User: The target is a bacterial RelE/ParE family toxin from a type II toxin-antitoxin system: MKPLRFHPSVQRDINEAMDHYASISDSLGEGFWIELQEALANIEGAPGSHHFDQSGLRRFNLDRFPYNVLYVILEDRIRVQVVRHNSRRPSFGVRRSNG

The starting antibody Fv is: VH: QVQLQESGAELMKPGASVKLSCKTSGYSSIFYSMEWLKQRPGHGLEWVGEIPLFIGLTKYNEKFKGRATFTADTSSNMAYMQLSSLTTEDSAIYYCARTSILGGILRKYWGQGTSVTVSS VL: DIVMTQSPSSLSVSAGEKVTLSCKSSQSLLLSYRGIYLLAWYQQKPGQAPKLLIYGASTRASGVPDRFTGSGSGTDFTLTISSVQAEDLAVYYCQNYRIRRKTFGAGTKLELK

In silico complex, binder last:
């Protein structure tokens, strides 16, 4: 099972979403965080089972929250590229530099 | 088997800073955080805050406003808490605890505690 | 902040007795979208680190004996020990583990006669 790794900007993605939902209520912030963790566990456990986004990256949609996770399967790891709101432009986070 | 090892007891002067360490057994899971807790004799447990060991949210208890700073080093499986501007009220046992709630299952593993004594 | 109020502050019982410890939160601990309560119980024996007993208000942590039962909803929670053993001498803490800030009750000290 390949390990998950994260583009450095994903921490900012998570912080922004959490700040938004937690400002509405503790329950929404908690719910988003729990659902995101479950999404990441699903990606780790079955990385090839999810659809491709029009960007060419694989996509996982959260269930109760209007967010999606884009990722790519690499030789030695699964790289989570972006956690973004569904209303973001399709190119948002796709071209983040890996260094 | 999860093991947490905290640094040794500290004897400090008022106004100084202390940096406590917590070594955890390897953590391949991205979902763990390290919590820090304070326990003064006769005062029960007080949450100082938490830092993600990989991805997640760093949170501080406002009571420690700007005096507590958390860091983590995933390559060495170390987490740290620095507490500055010490007073005698900071004399306590400080615990680290590795925590996860993935799958609706709360997992929490405690270190043995580090005694900090602040006296003039 | 969510204030956690435990009662009684201490009690003394004989081995084999049933005990009930109370914990009240100043705000609801319900995670409504999941239907679970973000409430945990810990046991701390003298000279030891705390140990998780109960999470989600009613779910026993791994390895916790069946005599420990958590219950409650909303803001009112209880820990019941159906038949107290000598090894249960400890301070028991409740904790809210909501995302913003986690707080503990002051503890209930259980002593054996």
């Amino acid at each position: 099972m390949k390990p998950l790794r994260f583009h450095p900007s994903v921490q900012r993605d998570i912080n922004e979403a959490m700040d938004h939902y937690a400002s509405i209520s503790d329950s929404l912030g908690e719910g988003f965080w729990i659902e995101l963790q479950e999404a990441l566990a699903n990606i780790e456990g079955a990385p090839g089972s999810h659809h491709f986004d029009q960007s060419g990256l694989r996509r996982f949609n959260l269930d109760r929250f209007p967010y999606n996770v884009l990722y790519v399967i690499l030789e030695d790891r699964i790289r989570v590229q972006v956690v973004r709101h569904n209303s973001r432009r399709p190119s948002f986070g796709v071209r983040r530099s890996n260094g | 088997q999860v093991q947490l090892q905290e640094s040794g007891a500290e004897l400090m002067k008022p106004g100084a800073s202390v940096k406590l360490s917590c070594k955890t057994s390897g953590y391949s899971s991205i979902f763990y955080s390290m919590e820090w807790l304070k326990q003064r004799p006769g005062h029960g447990l007080e949450w100082v805050g938490e830092i993600p060991l990989f991805i997640g949210l760093t949170k501080y208890n406002e009571k420690f406003k700007g005096r507590a700073t958390f860091t983590a080093d995933t390559s060495s499986n170390m987490a740290y808490m620095q507490l500055s501007s010490l007073t005698t009220e900071d004399s306590a046992i400080y615990y680290c605890a590795r925590t996860s709630i993935l799958g609706g299952i709360l997992r929490k593993y405690w270190g043995q505690g580090t005694s900090v004594t602040v006296s003039s | 902040d969510i204030v956690m109020t435990q009662s009684p502050s201490s009690l003394s019982v004989s081995a084999g007795e049933k005990v009930t410890l109370s914990c009240k939160s100043s705000q609801s601990l319900l995670l409504s979208y999941r239907g679970i309560y973000l409430l945990a119980w810990y046991q701390q024996k003298p000279g030891q680190a705390p140990k998780l007993l109960i999470y989600g208000a009613s779910t026993r942590a791994s390895g916790v004996p069946d005599r420990f039962t958590g219950s409650g909803s909303g803001t009112d929670f209880t820990l019941t020990i159906s038949s107290v053993q000598a090894e249960d001498l400890a301070v028991y803490y409740c904790q809210n583990y909501r995302i913003r800030r986690k707080t503990f009750g002051a503890g209930t000290k259980l002593e054996l006669k």

Where does it sit?

Expert: The heavy chain covers a largely hydrophobic patch around target Leu4, Phe6, Ile14 and Leu40, while light-chain arginines pair with target Asp26, Glu30 and Glu38. Numbering is sequential along each chain, and residues not marked heavy or light are the target's. All structures and outcomes here are computed, with no experiment behind them.

User: Take heavy isoleucine 30 to valine and phenylalanine 31 to tryptophan, with light leucine 31 to isoleucine and arginine 34 to leucine. Weaker or stronger?

Expert: Weaker, by prediction. Heavy Val30 only grazes Leu4, leaving heavy Trp31 to cover Leu4 and Phe6. Light Ile31 shifts from Ser27 to Glu30, and light Leu34 trades the Glu38 salt bridge for Ile34 contact. No one mutation can be blamed.

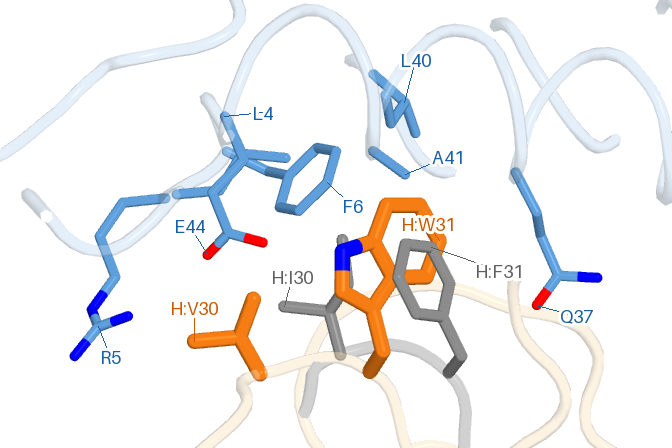
Heavy isoleucine 30 to valine and phenylalanine 31 to tryptophan near Leu4, Phe6 and Leu40, with old side chains gray, new ones orange and target residues blue. The close-ups each come from a single predicted structure, whose polar contacts are dashed; the text goes by what most predictions agree on, which may be fewer bonds.

User: Heavy glycine 56 to asparagine: good idea or bad?

Expert: Neither; predicted binding holds steady. The hydrogen bond to Gln11 survives, probably because it uses the binder's backbone.

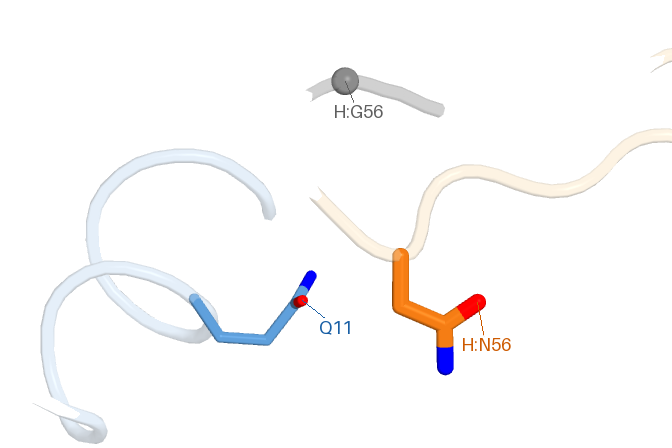
Heavy glycine 56 to asparagine beside Gln11, with the old binder overlaid on the new pose.

User: Any penalty from heavy isoleucine 55 to tyrosine and leucine 102 to arginine?

Expert: Yes, a large predicted one. Heavy Tyr55 reaches Trp33 and Leu40 but loses Gln11, and heavy Arg102 only skims Gln37, where leucine sat snugly. Either the bulky ring or the new charge could be responsible.

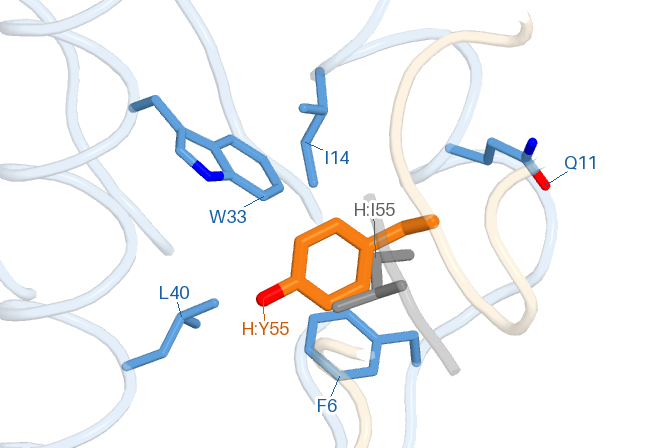
Heavy isoleucine 55 to tyrosine among Phe6, Ile14, Trp33 and Leu40.

User: Would heavy phenylalanine 54 to isoleucine with light leucine 38 to lysine hurt?

Expert: No, no real effect is expected. Heavy Ile54 gains contact with Phe6, and light Lys38 turns simple contact with Glu30 into a salt bridge. Light Arg98 already pairs with that acid, so another charge may add little.

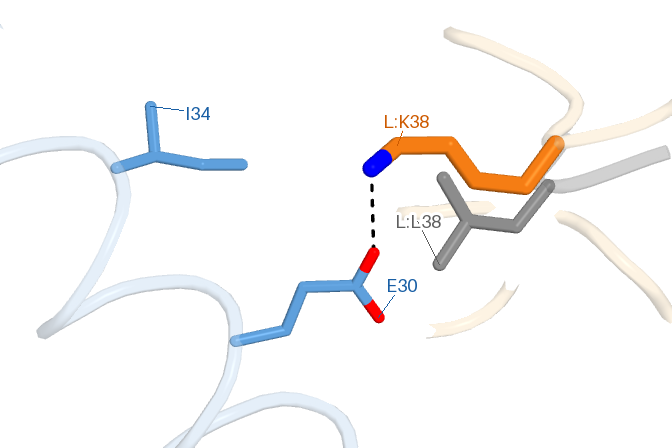
Light leucine 38 to lysine near Glu30 and Ile34.

User: Is the heavy isoleucine 55 to threonine variant a weaker or stronger partner?

Expert: Weaker, the model suggests. Threonine makes backbone hydrogen bonds to Gln11 and Asn15 and meets Trp33, but leaves Phe6 and Ile14, while heavy Gly56 loses its Gln11 bond. Polar contacts seem a poor exchange for hydrophobic bulk here.

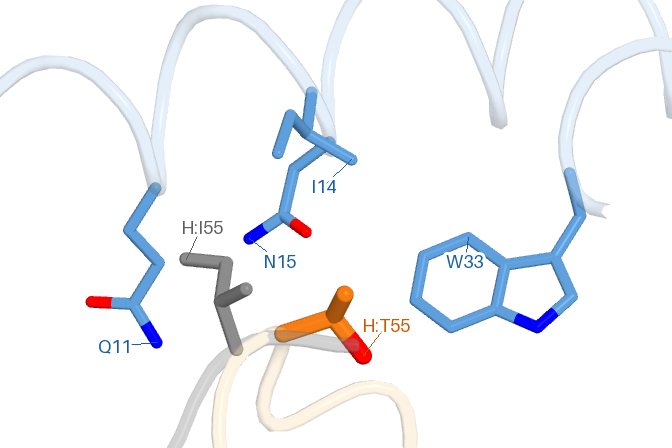
Heavy isoleucine 55 to threonine near Gln11, Asn15 and Trp33, with the old binder overlaid on the new pose.

User: Light arginine 34 to leucine plus leucine 38 to valine: good move or bad?

Expert: Neither; computed binding is about level. Light Leu34 again swaps the Glu38 salt bridge for Ile34, and the shorter light Val38 loses Glu30. That bridge looks dispensable, though a new backbone bond from heavy Ile101 to Gln37 may compensate.

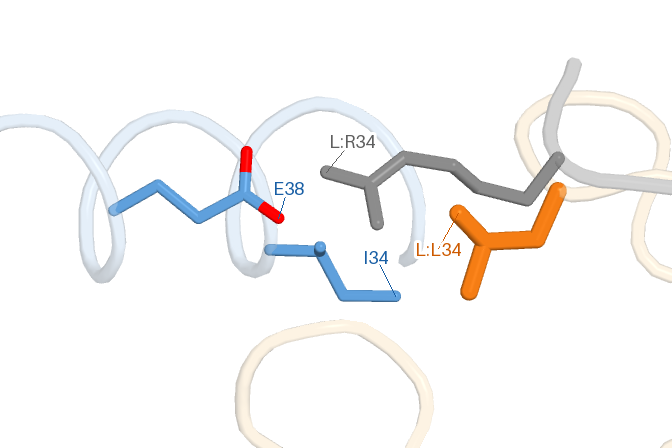
Light arginine 34 to leucine near Ile34 and Glu38.

User: Any penalty from light leucine 38 to phenylalanine?

Expert: None; it's a predicted bonus, and this variant becomes the parent. The ring lies against Glu30 as leucine did, and light Tyr33 gains a hydrogen bond to Gly31's backbone. A broader side chain may seat the loop better on the helix.

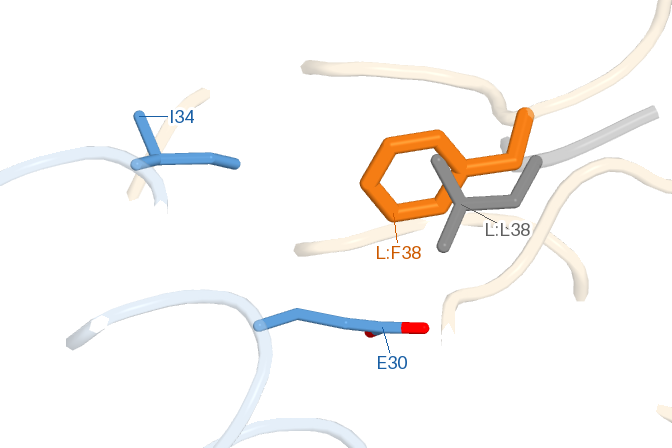
Light leucine 38 to phenylalanine near Glu30 and Ile34.

User: Would heavy isoleucine 30 to tyrosine and phenylalanine 54 to tryptophan hurt?

Expert: Yes, they're predicted to. Heavy Tyr30 keeps Leu4 and Phe6 and adds hydrogen bonds to Arg5 and Leu4's backbone. Heavy Trp54 meets Phe6, where phenylalanine only brushed Arg5. These gains don't explain the decline.

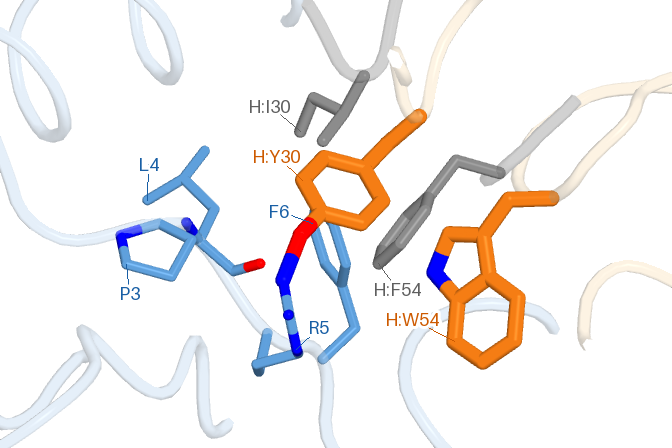
Heavy isoleucine 30 to tyrosine and phenylalanine 54 to tryptophan near Leu4, Arg5 and Phe6.

User: Weaker or stronger with heavy isoleucine 30 to serine?

Expert: Weaker, it appears from the prediction. Serine hydrogen-bonds to Leu4's backbone but gives up isoleucine's hydrophobic contact with Leu4 and Phe6, which probably matters more.

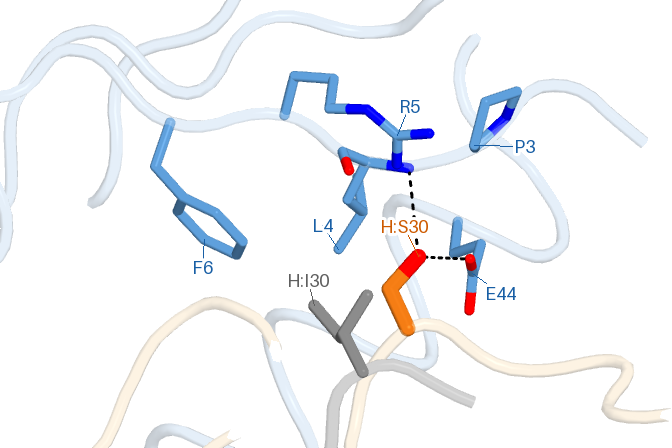
Heavy isoleucine 30 to serine beside Leu4 and Phe6.

User: Heavy isoleucine 30 to threonine and phenylalanine 54 to tryptophan, with light leucine 31 to isoleucine and tyrosine 33 to histidine: good idea or bad?

Expert: Bad; modelled binding drops. Heavy Thr30 leaves Leu4 and Phe6 to bond with Glu44, while heavy Trp54 spreads over Phe6, Trp33, Gln37 and Leu40. Light Ile31 moves from Ser27 to Glu30, and light His33 holds Arg64 but loses Gly31. The heavy 30 loss echoes serine's, though it isn't isolated.

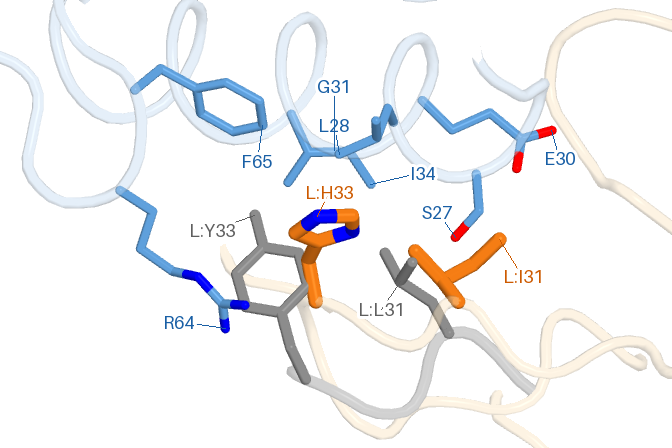
Light tyrosine 33 to histidine and leucine 31 to isoleucine near Glu30, Gly31 and Arg64.

User: Any cost to heavy isoleucine 55 to valine?

Expert: Yes, a predicted penalty. Valine still touches Phe6, Gln11 and Ile14, so the contacts don't explain it. With one carbon fewer, it may fill the space less well.

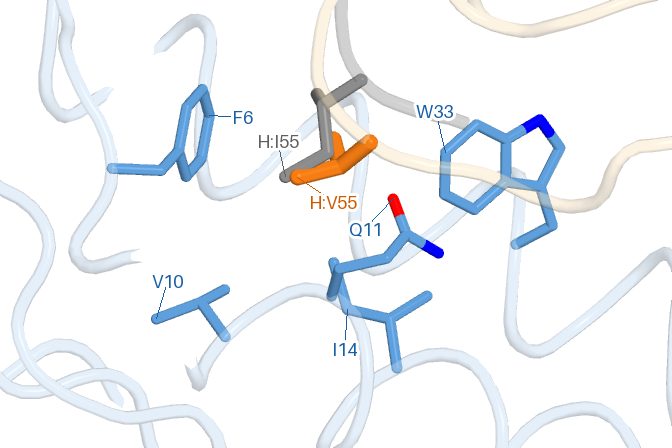
Heavy isoleucine 55 to valine among Phe6, Gln11 and Ile14.

User: Would heavy proline 52 to alanine and glycine 56 to serine, with light isoleucine 99 to methionine and arginine 100 to tyrosine, hurt?

Expert: No, they're expected to help, and all four enter the parent. Heavy Ala52 newly touches Trp33, and heavy Phe54 settles against Trp33 and Gln37, though heavy Ser56 loses the Gln11 bond. Light Met99 keeps Glu30 and Trp33 and extends to Met18. Light Tyr100 gives up the Asp26 salt bridge and lies across Asp26 and Gly29. Wider surface coverage may explain the shared gain.

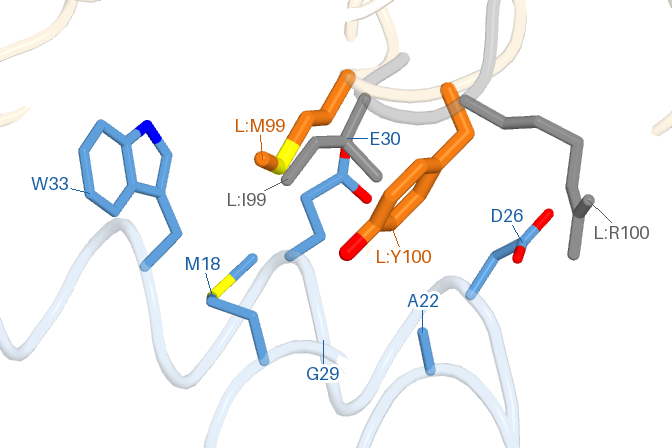
Light isoleucine 99 to methionine and arginine 100 to tyrosine near Met18, Asp26, Gly29 and Trp33.

User: Do heavy leucine 57 to isoleucine and isoleucine 101 to asparagine make a weaker or stronger partner?

Expert: Stronger, by prediction, so both carry forward. Heavy Ile57 touches Gln11, Ile14 and Asn15, where leucine met Trp33. Heavy Asn101 loses Ile34 and finds no steady partner. The fit at heavy 57 is the likelier cause, but neither mutation appears alone.

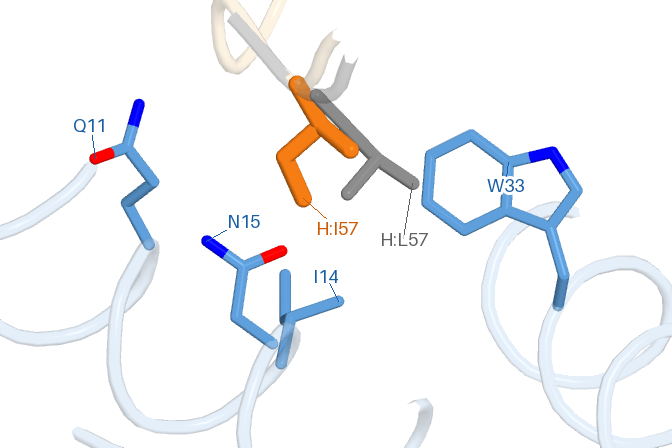
Heavy leucine 57 to isoleucine near Gln11, Ile14 and Asn15.

User: Light phenylalanine 38 to tryptophan: good idea or bad?

Expert: Neither; computed binding holds, and phenylalanine stays. Tryptophan covers the same Glu30 and Ile34 and adds a hydrogen bond to Glu30. The smaller ring apparently suffices.

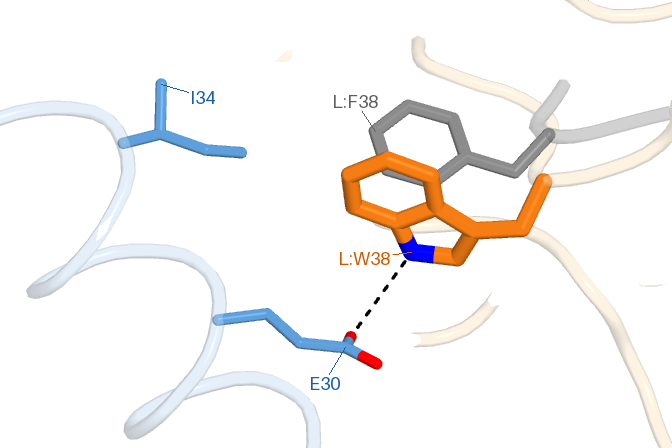
Light phenylalanine 38 to tryptophan beside Glu30 and Ile34.

User: Any penalty from heavy serine 56 to leucine and leucine 102 to glutamate, with light arginine 34 to phenylalanine and tyrosine 97 to phenylalanine?

Expert: Yes, the model predicts one. Heavy Leu56 keeps the backbone bond to Gln11, present again in this parent. Heavy Glu102 loses Gln37, Glu38 and Ala41, perhaps repelled by Glu38. Light Phe34 exchanges its salt bridge for Gly31, which light Tyr33 loses, and light Phe97 drops a faint Glu30 contact. The blame can't be divided.

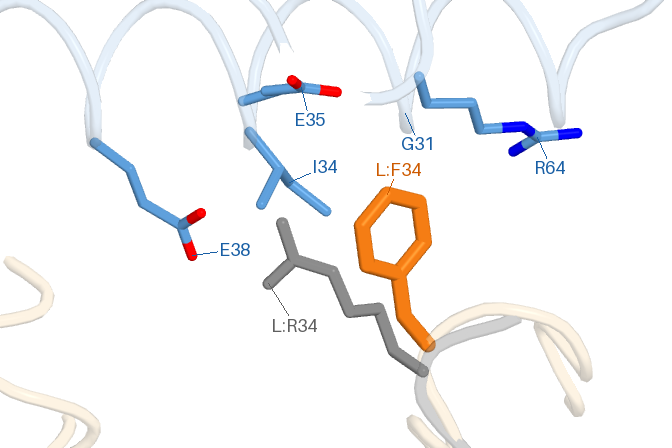
Light arginine 34 to phenylalanine near Gly31 and Glu38.

User: Which design comes out best?

Expert: The current parent, predicted to be far better than the start, with a confidently modelled interface: VH: QVQLQESGAELMKPGASVKLSCKTSGYSSIFYSMEWLKQRPGHGLEWVGEIALFISITKYNEKFKGRATFTADTSSNMAYMQLSSLTTEDSAIYYCARTSNLGGILRKYWGQGTSVTVSS VL: DIVMTQSPSSLSVSAGEKVTLSCKSSQSLLLSYRGIYFLAWYQQKPGQAPKLLIYGASTRASGVPDRFTGSGSGTDFTLTISSVQAEDLAVYYCQNYRMYRKTFGAGTKLELK

It carries heavy Ala52, Ser56, Ile57 and Asn101, and light Phe38, Met99 and Tyr100.

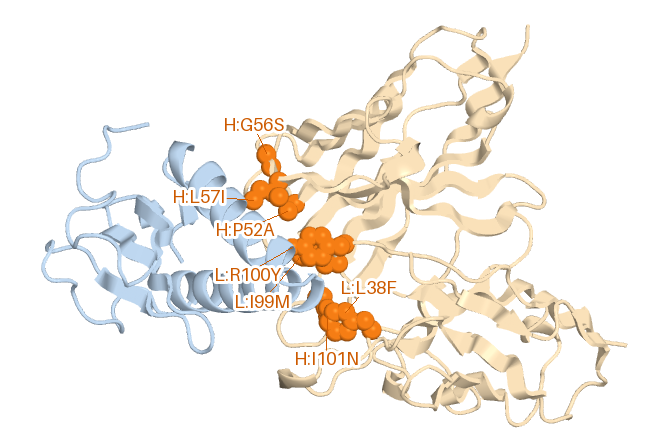
The final complex, with the target pale blue, the binder pale orange and changed side chains as orange spheres.

User: What does this target want from a binder?

Expert: The predictions favor close hydrophobic fit. Keep isoleucine at heavy 30 against Leu4 and at heavy 55 against Phe6 and Ile14, since every variant replacing either fares worse. An aromatic ring suits light 38, over Glu30 and Ile34.

With less certainty, because the mutations come in groups, they favor heavy Ile57 along the Gln11 helix, heavy Ala52 by Trp33, light Met99 reaching Met18 and light Tyr100 over Gly29. Heavy Phe31 and Phe54 cover Leu40, light Tyr33 holds Gly31, and light Arg98 pairs with Glu30 throughout. Heavy 56 bonds through its backbone and looks tolerant.

Avoid trading hydrophobic contact for hydrogen bonds at heavy 30 or 55, and be wary of charge at heavy 102, where both charged replacements occur in variants predicted to bind more weakly.